Q: A lone tryptophan sits in a loop at this site, beside a short strand and a lysine-bearing helix. The target is a phosphotyrosine protein phosphatase I domain-containing protein from Bacteroidota: MIKNIILSILVIYTIFACETNSKSKEIVFVCTHGAARSPIATAYFNKLAKEHNLNYHAVFRGTEPDSSLTQETVNGLAIDGFDTKNWKPEKVTMNDIEKANKVITFDCSVPSASADEMIEWNGTPSISKDYNIARDVIKNHVEQLIEKLKKE

The starting binder is a nanobody: QVQLVESGGGLVQAGASLRLSCAASGSISDSGGSAFGWYRQAPGKQRELVAAILAADGYTNYADSVKGRFTISRDRAKNMVYLQMNSLKPEDTAVYYCNFDFLSGSNYYESWGQGTQVTVSS

Here is the predicted structure of the unmutated complex.
Amino acid sequence: MIKNIILSILVIYTIFACETNSKSKEIVFVCTHGAARSPIATAYFNKLAKEHNLNYHAVFRGTEPDSSLTQETVNGLAIDGFDTKNWKPEKVTMNDIEKANKVITFDCSVPSASADEMIEWNGTPSISKDYNIARDVIKNHVEQLIEKLKKE
Amino acid sequence: QVQLVESGGGLVQAGASLRLSCAASGSISDSGGSAFGWYRQAPGKQRELVAAILAADGYTNYADSVKGRFTISRDRAKNMVYLQMNSLKPEDTAVYYCNFDFLSGSNYYESWGQGTQVTVSS
């Protein structure tokens, strides 16, 4: 009786120790409204990560999210070849931060607990004034991040 | 979410061909970042990408070790994903997993099949 119970407990313990991990690590881009800078960064990151076969993906969040992406962002990303149908700004949560491999902020603050790495990309030019200039600043940051991730 | 069931594995000799099938069911979305993939894992090794196909436009990507030998394809009407494996080598011996990544800018999730064994004897 007792010997069989101990054996059963050991089998259960070894089964629980064989959990599979997600194949992809999450990057969380955060701006205040989740409607311009962080969606643009997310689009370019996911494209480049796929092109380089990196085990990373990105999502975007807002600290005070709008209900939708800005029209300038939707139009600019569409011209750039991205489909943003069903993209919706969502409020950043503690779970988002805890799950993230990296949290990257655009001129905003998030609780920093439990994130593996926090990165700040401050001073992005206005999307509404000139999408192309602002997009190119964000794209350059994303390209540099991608080059770092290729070495890890 | 999406459920995936693989079939078509087996024991073959080196140089043979084999076609794996993946039946996908559930709420499948063809959003721009979403993809189907085949992964493989040999005993004692990490799971590795074999081939991927983007759900929206059908763009494909392959591991270097299988380029020119393996072809991923999708039948949208049947919700099937295939891996045609030609010129098989003993090094291709592994459990092959079908995968679906849902990726929109707002959300990400993964779905995995249970796997199908491919064994290539010399």
């Amino acid at each position: 009786m007792i010997k069989n119970i101990i054996l059963s407990i050991l089998v259960i313990y070894t089964i629980f120790a064989c959990e599979t991990n997600s194949k992809s690590k999450e990057i969380v881009f955060v701006c205040t409204h989740g409607a311009a800078r962080s969606p643009i960064a997310t689009a370019y990151f996911n494209k480049l990560a796929k092109e380089h076969n990196l085990n990373y993906h990105a999502v975007f969040r807002g600290t005070e999210p709008d209900s939708s992406l800005t029209q300038e962002t939707v139009n600019g990303l569409a011209i750039d070849g991205f489909d943003t149908k069903n993209w919706k700004p969502e409020k950043v949560t503690m779970n988002d931060i805890e799950k993230a491999n990296k949290v990257i902020t655009f001129d905003c603050s998030v609780p920093s607990a439990s994130a593996d790495e926090m990165i700040e990309w401050n001073g992005t030019p206005s999307i509404s004034k000139d999408y192309n200039i602002a997009r190119d600043v964000i794209k350059n940051h994303v390209e540099q991040l991608i080059e770092k991730l290729k070495k890890e | 979410q999406v459920q995936l069931v693989e079939s078509g594995g087996g024991l073959v000799q080196a140089g043979a061909s084999l076609r794996l099938s993946c039946a996908a069911s559930g709420s499948i979305s063809d959003s721009g970042g979403s993809a189907f993939g085949w992964y493989r894992q040999a005993p004692g090794k990490q799971r590795e990408l074999v081939a991927a196909i983007l759900a929206a436009d059908g763009y494909t990507n392959y591991a270097d070790s299988v380029k020119g030998r393996f072809t991923i394809s999708r039948d949208r009407a049947k919700n099937m994903v295939y891996l045609q494996m030609n010129s098989l080598k003993p090094e291709d011996t592994a459990v092959y997993y079908c995968n679906f990544d849902f990726l929109s800018g707002s959300n990400y999730y993964e779905s995995w099949g249970q796997g199908t064994q491919v064994t290539v004897s010399s």

How should I read the comparisons?

A: Every structure and outcome here is predicted, and none is measured. Each mutant is compared with the parent sequence, meaning the best design so far. Substitutions are always in the binder, and numbering runs sequentially along each chain, with no antibody scheme.

Q: Glu110 in CDR3 hydrogen-bonds to target Ser22 and the backbone of Lys23 and Ser24. True or false: Glu110→Gln is predicted to bind less tightly than the parent sequence.

A: True, predicted binding is weaker, and the mutant has no reliable placement. Glutamine keeps the shape but drops the charge, which probably strengthens those hydrogen bonds.

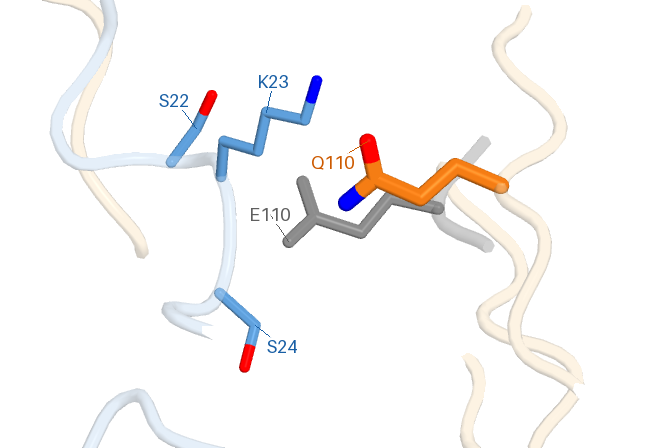
Glu110→Gln, with the old side chain in gray, the new in orange, and target Ser22, Lys23 and Ser24 in blue. Only one of the repeated predictions is pictured each time, with dashes for its possible hydrogen bonds; some don't hold up in repeat predictions, and the text doesn't count them.

Q: Asp101 in CDR3 forms salt bridges with target Lys23 and Lys50. Does binding survive Asp101→Leu intact?

A: No, it is predicted to weaken, and no clear pose emerges. Leucine cannot pair with the lysines, and apparently nothing compensates in this mutant.

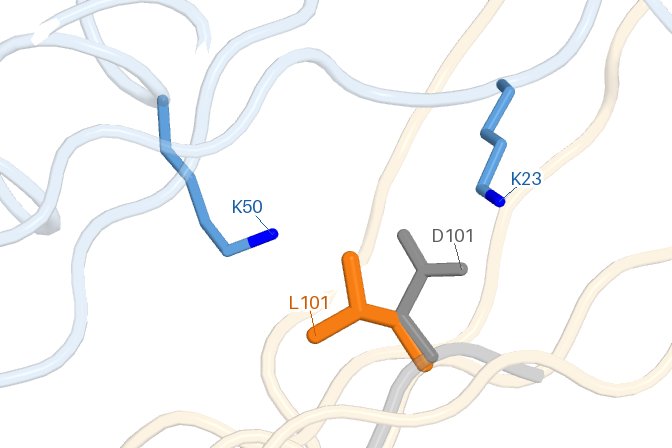
Asp101→Leu beside target Lys23 and Lys50.

Q: Tyr108 in CDR3 rests against target Ser24 and His57. Is Tyr108→Asn better, worse or a tie?

A: Worse, as modelled. The new contacts are uncertain, but asparagine may be too short to cover target His57.

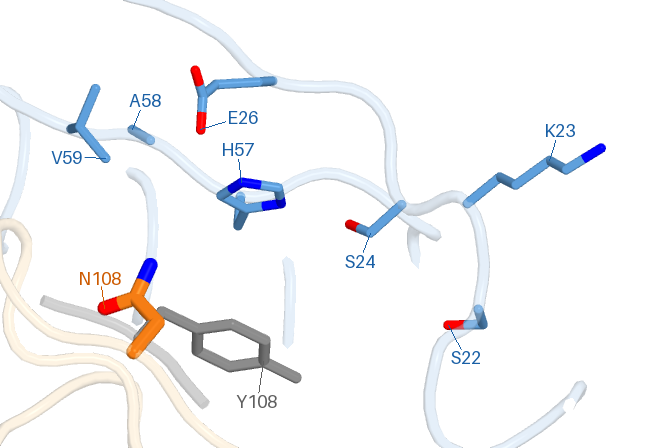
Tyr108→Asn near target Ser24, His57 and Val59.

Q: Gly105 in CDR3 makes a backbone-to-backbone hydrogen bond with target Phe60. True or false: Gly105→Leu loosens binding.

A: True, and the predicted loss is large, with no dependable pose. Such a close approach of backbones probably leaves little room for a side chain.

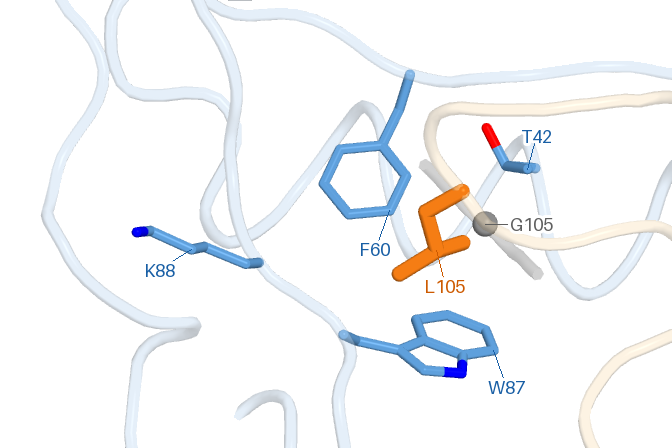
Gly105→Leu among target Thr42, Phe60, Trp87 and Lys88.

Q: Asn107 in CDR3 only grazes target Val59 and Glu90. Does binding withstand Asn107→Ile?

A: No, computed binding weakens and the pose is unresolved. Those light contacts hardly explain it, though a branched, nonpolar residue might disturb the loop.

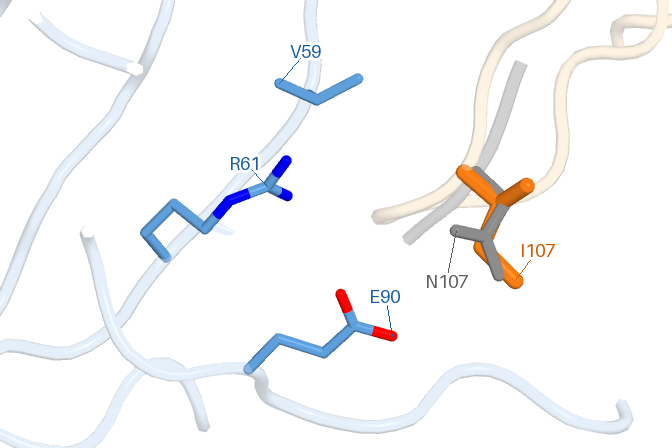
Asn107→Ile near target Val59, Arg61 and Glu90.

Q: Leu103 in CDR3 lies against target Asn46 and His57. How would you tag Leu103→Tyr: better, worse or tie?

A: Worse, by prediction. No trustworthy pose results, and the ring may be too bulky for this spot between helix and strand.

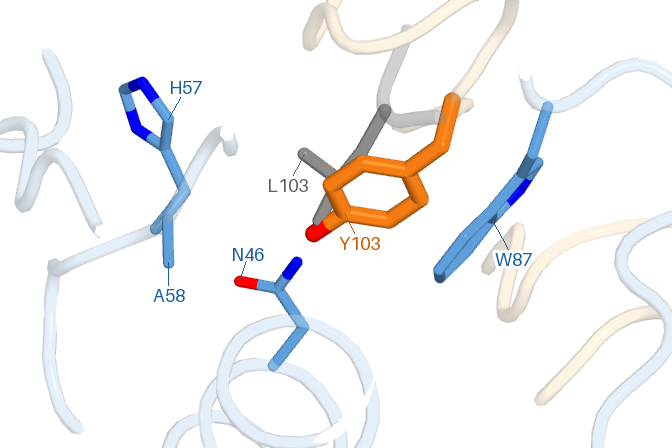
Leu103→Tyr with target Asn46, His57 and Trp87.

Q: The parent sequence still has Asp101 bridging target Lys23 and Lys50. True or false: Asp101→Ile binds less tightly.

A: False; predicted binding is roughly equal, and the parent sequence stays. The pose shifts, Ile101 finds no steady partner, and binder Glu110 stops leaning on target Lys23. The salt bridges seem dispensable if the binder can resettle, though the contacts don't explain why isoleucine allows that and leucine doesn't.

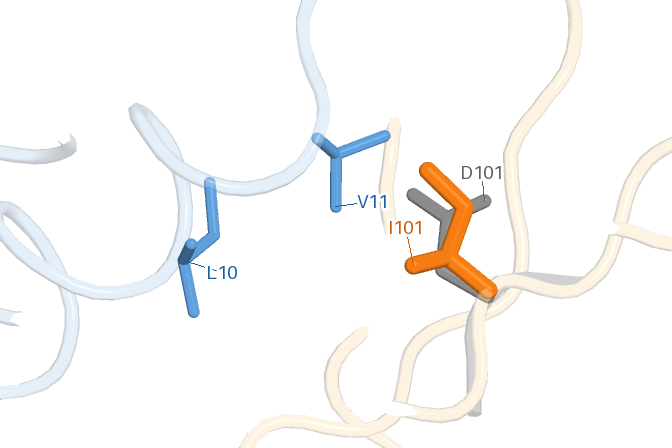
Asp101→Ile, with the old binder laid onto the new pose, near target Leu10 and Val11.

Q: Back to Tyr108, against target Ser24 and His57. Is Tyr108→Arg better, worse or a tie?

A: Better in the prediction, so this becomes the parent sequence. Arg108 keeps contact with target His57 in a shifted pose. Binder Asp101 now presses on target Lys50, and the backbone of binder Ser104 hydrogen-bonds to Trp87, the site's tryptophan. Those gains plausibly outweigh the costs: binder Glu110 loses contacts with target Lys23 and Ser24, and binder Asp57 nears the like-charged target Glu51.

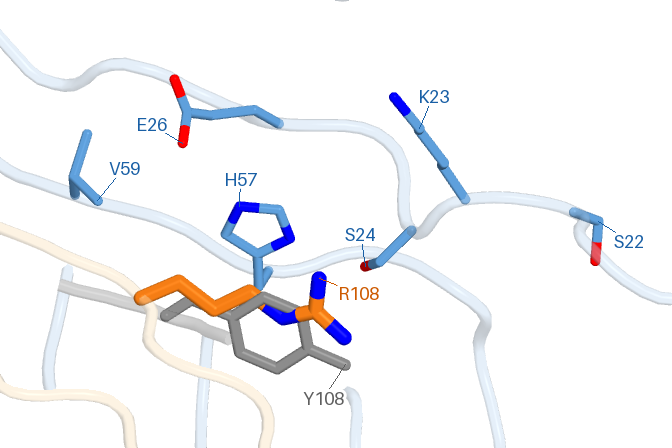
Tyr108→Arg near target Ser24, Glu26 and His57.

Q: Ser106 in CDR3 touches target Glu90, hydrogen-bonds to the Lys88 backbone, and uses its own backbone to bond to Arg61. True or false: Ser106→Leu weakens binding.

A: False; it is predicted to bind more tightly and is carried forward. Leu106 keeps the backbone bond and nestles against target Phe60, Lys88 and Glu90. Binder Arg108 gains contact with target Ser24, while binder Asn107 loses a hydrogen bond to target Glu90. Covering more nonpolar surface is the likely benefit.

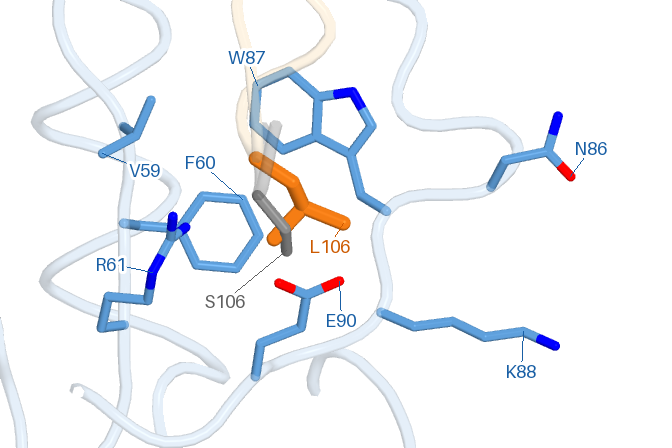
Ser106→Leu among target Phe60, Arg61, Lys88 and Glu90.

Q: In CDR1, Gly32 brushes target Asn46 and Phe82, and Ala35 touches target Lys50. In CDR3, Ser104 bonds to target Trp87, and Asn107 skims target Val59 and Arg61. Does binding survive Gly32→Leu + Ala35→Tyr + Ser104→Val + Asn107→Val?

A: No, predicted binding falls sharply. The binder takes a different pose, with Tyr35 against target Pro125 and Ile133 and hydrogen-bonded to Lys129 and Asp130. Leu32 makes only glancing contact, and neither valine holds any steadily. Added bulk may spoil the original fit, but no single substitution can be blamed.

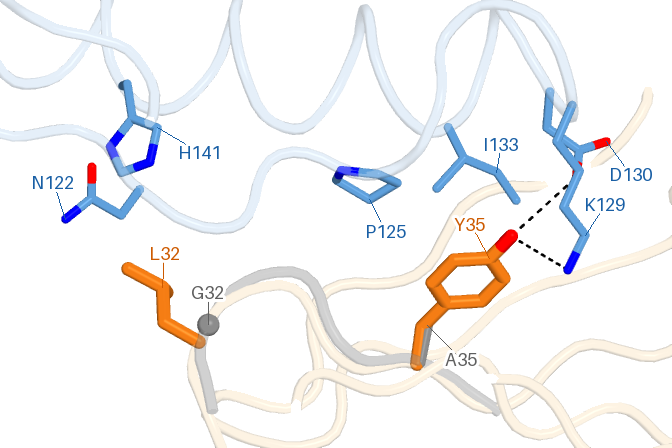
Ala35→Tyr + Gly32→Leu, with the old binder laid onto the new pose, near target Pro125, Lys129, Asp130 and His141.

Q: Leu54 in CDR2 touches target Lys50, Leu106 and Arg108 hold their contacts around target Phe60 and His57, and Glu110 now has no steady partner. Which tag fits Leu54→Ile + Leu106→Ser + Arg108→Tyr + Glu110→Asp?

A: Far worse, as computed, with no settled pose. Undoing both earlier gains probably contributes, although the other substitutions cannot be judged separately.

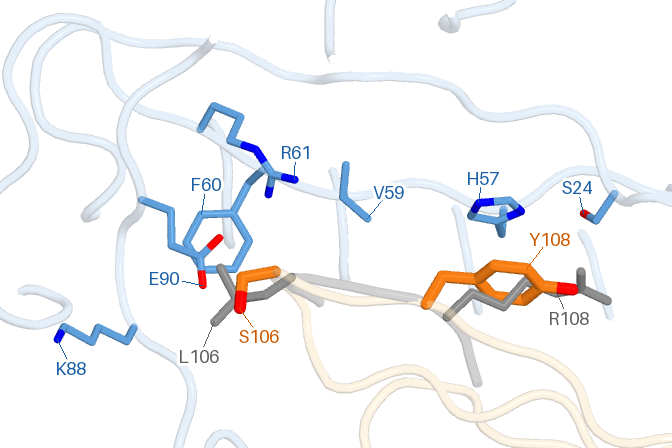
Leu106→Ser + Arg108→Tyr near target Ser24, His57, Phe60 and Glu90.

Q: Leu103 still lies against target Asn46 and His57. True or false: Leu103→Tyr binds less tightly than the current parent sequence.

A: True, by a wide predicted margin, and again its placement is unclear. Losing in both backgrounds suggests that the ring fits poorly here.

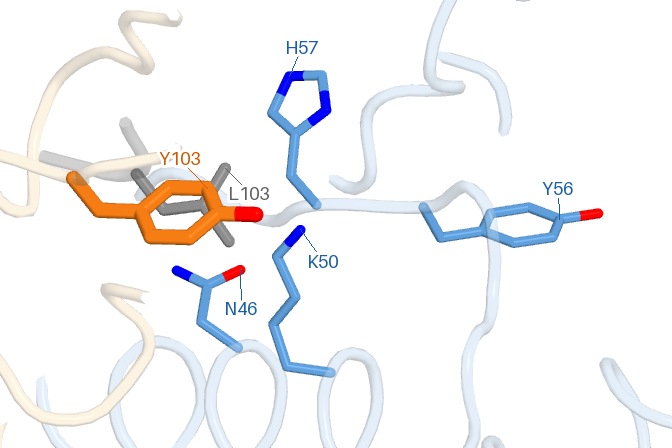
Leu103→Tyr beside target Asn46, Lys50, Tyr56 and His57.

Q: Ala56 in CDR2 just reaches target Gly81. Does binding come through Ala56→His intact?

A: No, it is predicted to weaken greatly. His56 sits against target Gly81 and hydrogen-bonds to its backbone while the pose shifts. The added contacts don't account for the loss, so a new hydrogen bond is no guarantee of improvement.

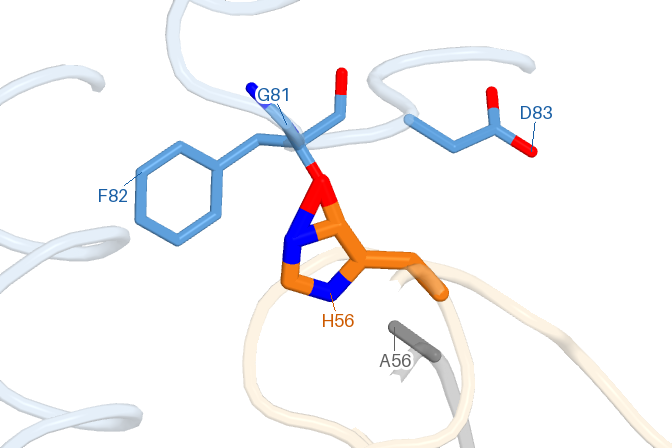
Ala56→His beside target Gly81, Phe82 and Asp83.

Q: Asn61 in CDR2 bonds to the backbone of target Lys50, and Asp101 pairs with that lysine's charge. Gly105 and Leu106 both engage target Phe60. Is Asn61→Gln + Asp101→Glu + Gly105→Trp + Leu106→Met better, worse or a tie?

A: Much worse in the prediction, with no credible pose. Tryptophan at 105 is a suspect, given the leucine result there, but this mutant doesn't isolate it.

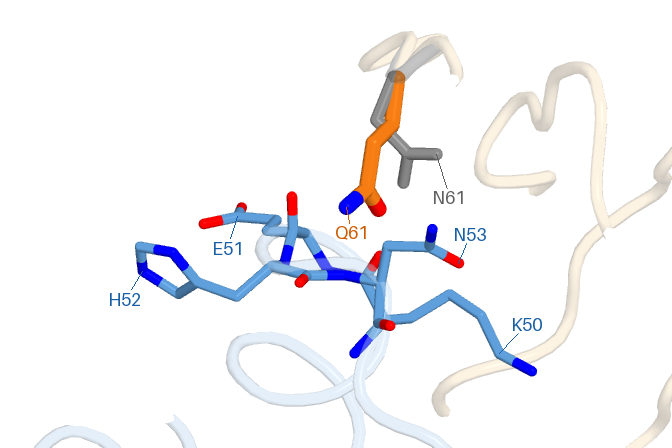
Asn61→Gln, with the mutant laid onto the earlier design's pose, near target Lys50, Glu51 and Asn53.

Q: Leu106 covers target Phe60, Lys88 and Glu90, with a backbone bond to Arg61. True or false: Leu106→Pro binds less tightly.

A: True, modelled binding is far weaker. Pro106 keeps most of those contacts, trading target Lys88 for Trp87. Binder Asn107 regains its bond to target Glu90, and binder Arg108 leaves target Ser24. These changes seem too modest to explain the drop; proline's rigid backbone may strain the loop.

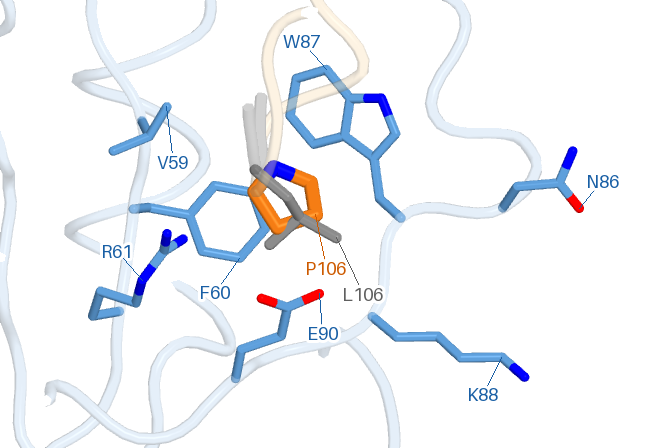
Leu106→Pro among target Phe60, Arg61, Trp87 and Glu90.

Q: Asp30 in CDR1 grazes target Asp83. In CDR2, Leu54 and Tyr59 rest on target Lys50 and Glu51 respectively, and in CDR3, Ser104 bonds to target Trp87. Does binding survive Asp30→Glu + Leu54→Trp + Tyr59→Leu + Ser104→Tyr?

A: No, a large loss is predicted, and the pose is undetermined. Reshaping the contacts with the target helix could be responsible, though the effects can't be separated.

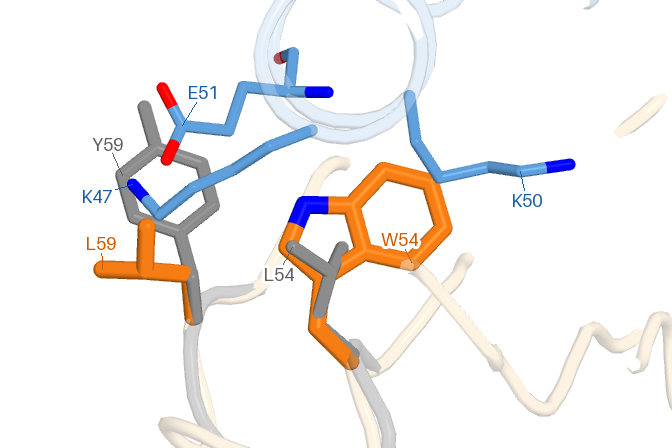
Leu54→Trp + Tyr59→Leu, with the mutant laid onto the earlier design's pose, near target Lys47, Lys50 and Glu51.

Q: Asn107 has only faint contact with target Val59 and Arg61. Better, worse or tie for Asn107→Thr?

A: Far worse, as predicted, without a reliable pose. Threonine, like the isoleucine and valine tried here, branches next to the backbone, which may disfavor a loop shape that asparagine permits.

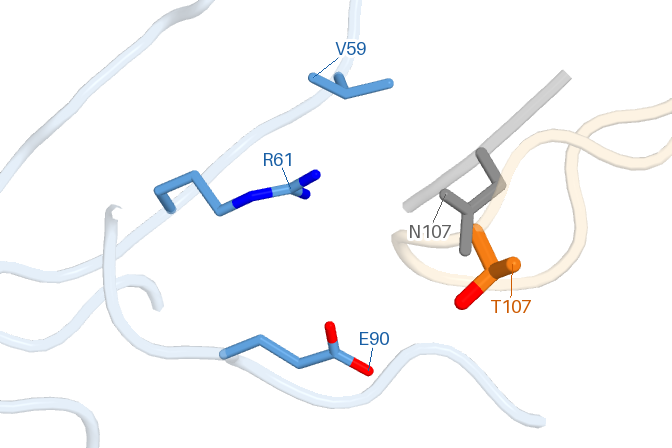
Asn107→Thr near target Val59, Arg61 and Glu90.

Q: Ala56 skims target Gly81, Leu103 meets target Asn46 and His57, Ser104 bonds to target Trp87, and Leu106 covers target Phe60, Lys88 and Glu90. True or false: Ala56→His + Leu103→Gln + Ser104→Arg + Leu106→Ser binds less tightly.

A: False; predicted binding is tighter, and this becomes the parent sequence. In a shifted pose, His56 touches target Gly81, Gln103 hydrogen-bonds to target Asn46 and lies against Trp87, and Arg104 forms a salt bridge with target Glu19. Ser106 hydrogen-bonds to target Arg61 and Glu90 and takes over the Phe60 backbone pairing from binder Gly105. Binder Ser29 and Ser31 gain bonds to target Asp83, while binder Arg108 leaves target Ser24.

Alone, His56 fares far worse, and serine at 106 loses to leucine. The gain therefore probably depends on the combination and its new polar network.

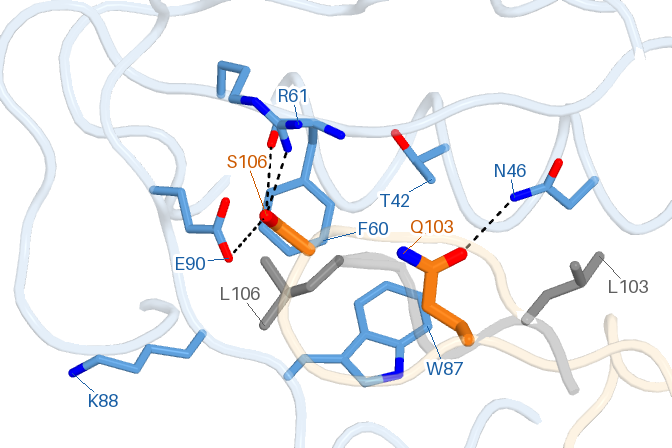
Leu106→Ser + Leu103→Gln among target Asn46, Phe60, Arg61, Trp87 and Glu90.

Q: Which design is best overall?

A: That one, which is predicted to bind far better than the start. It carries Ala56→His + Leu103→Gln + Ser104→Arg + Tyr108→Arg, with serine restored at 106: QVQLVESGGGLVQAGASLRLSCAASGSISDSGGSAFGWYRQAPGKQRELVAAILAHDGYTNYADSVKGRFTISRDRAKNMVYLQMNSLKPEDTAVYYCNFDFQRGSNRYESWGQGTQVTVSS

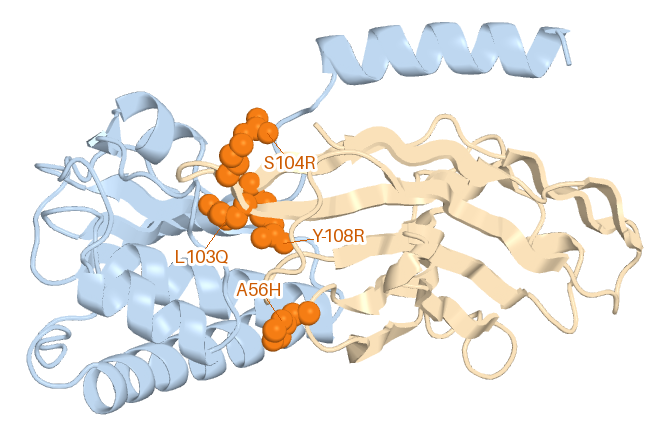
The final complex, with the target pale blue, the binder pale orange, and side chains that differ from the start as orange spheres.

Q: What does this target want from a binder?

A: The predictions favor a CDR3 that pairs with the target's backbone: Gly105 with target Asn86 and Lys88, Ser106 with target Phe60, Arg108 with target Ser22, and Glu110 with target Thr20. They favor a long arginine at 108 against target His57, and asparagine at 107 bonding to target Arg61. As a set, they also favor a polar glutamine at 103 between target Asn46 and Trp87, a positive residue at 104 facing target Glu19, and a small hydrogen-bonding serine at 106, where leucine suits the earlier pose.

Around that core, binder Asp101, Leu54, Tyr59 and Asn61 hold the target helix at Lys50 and Glu51, and the CDR1 serines reach target Asp83. The predictions disfavor bulk at 105, tyrosine at 103, proline at 106, branching next to the backbone at 107, a short asparagine at 108 and, in the starting pose, a neutral glutamine at 110.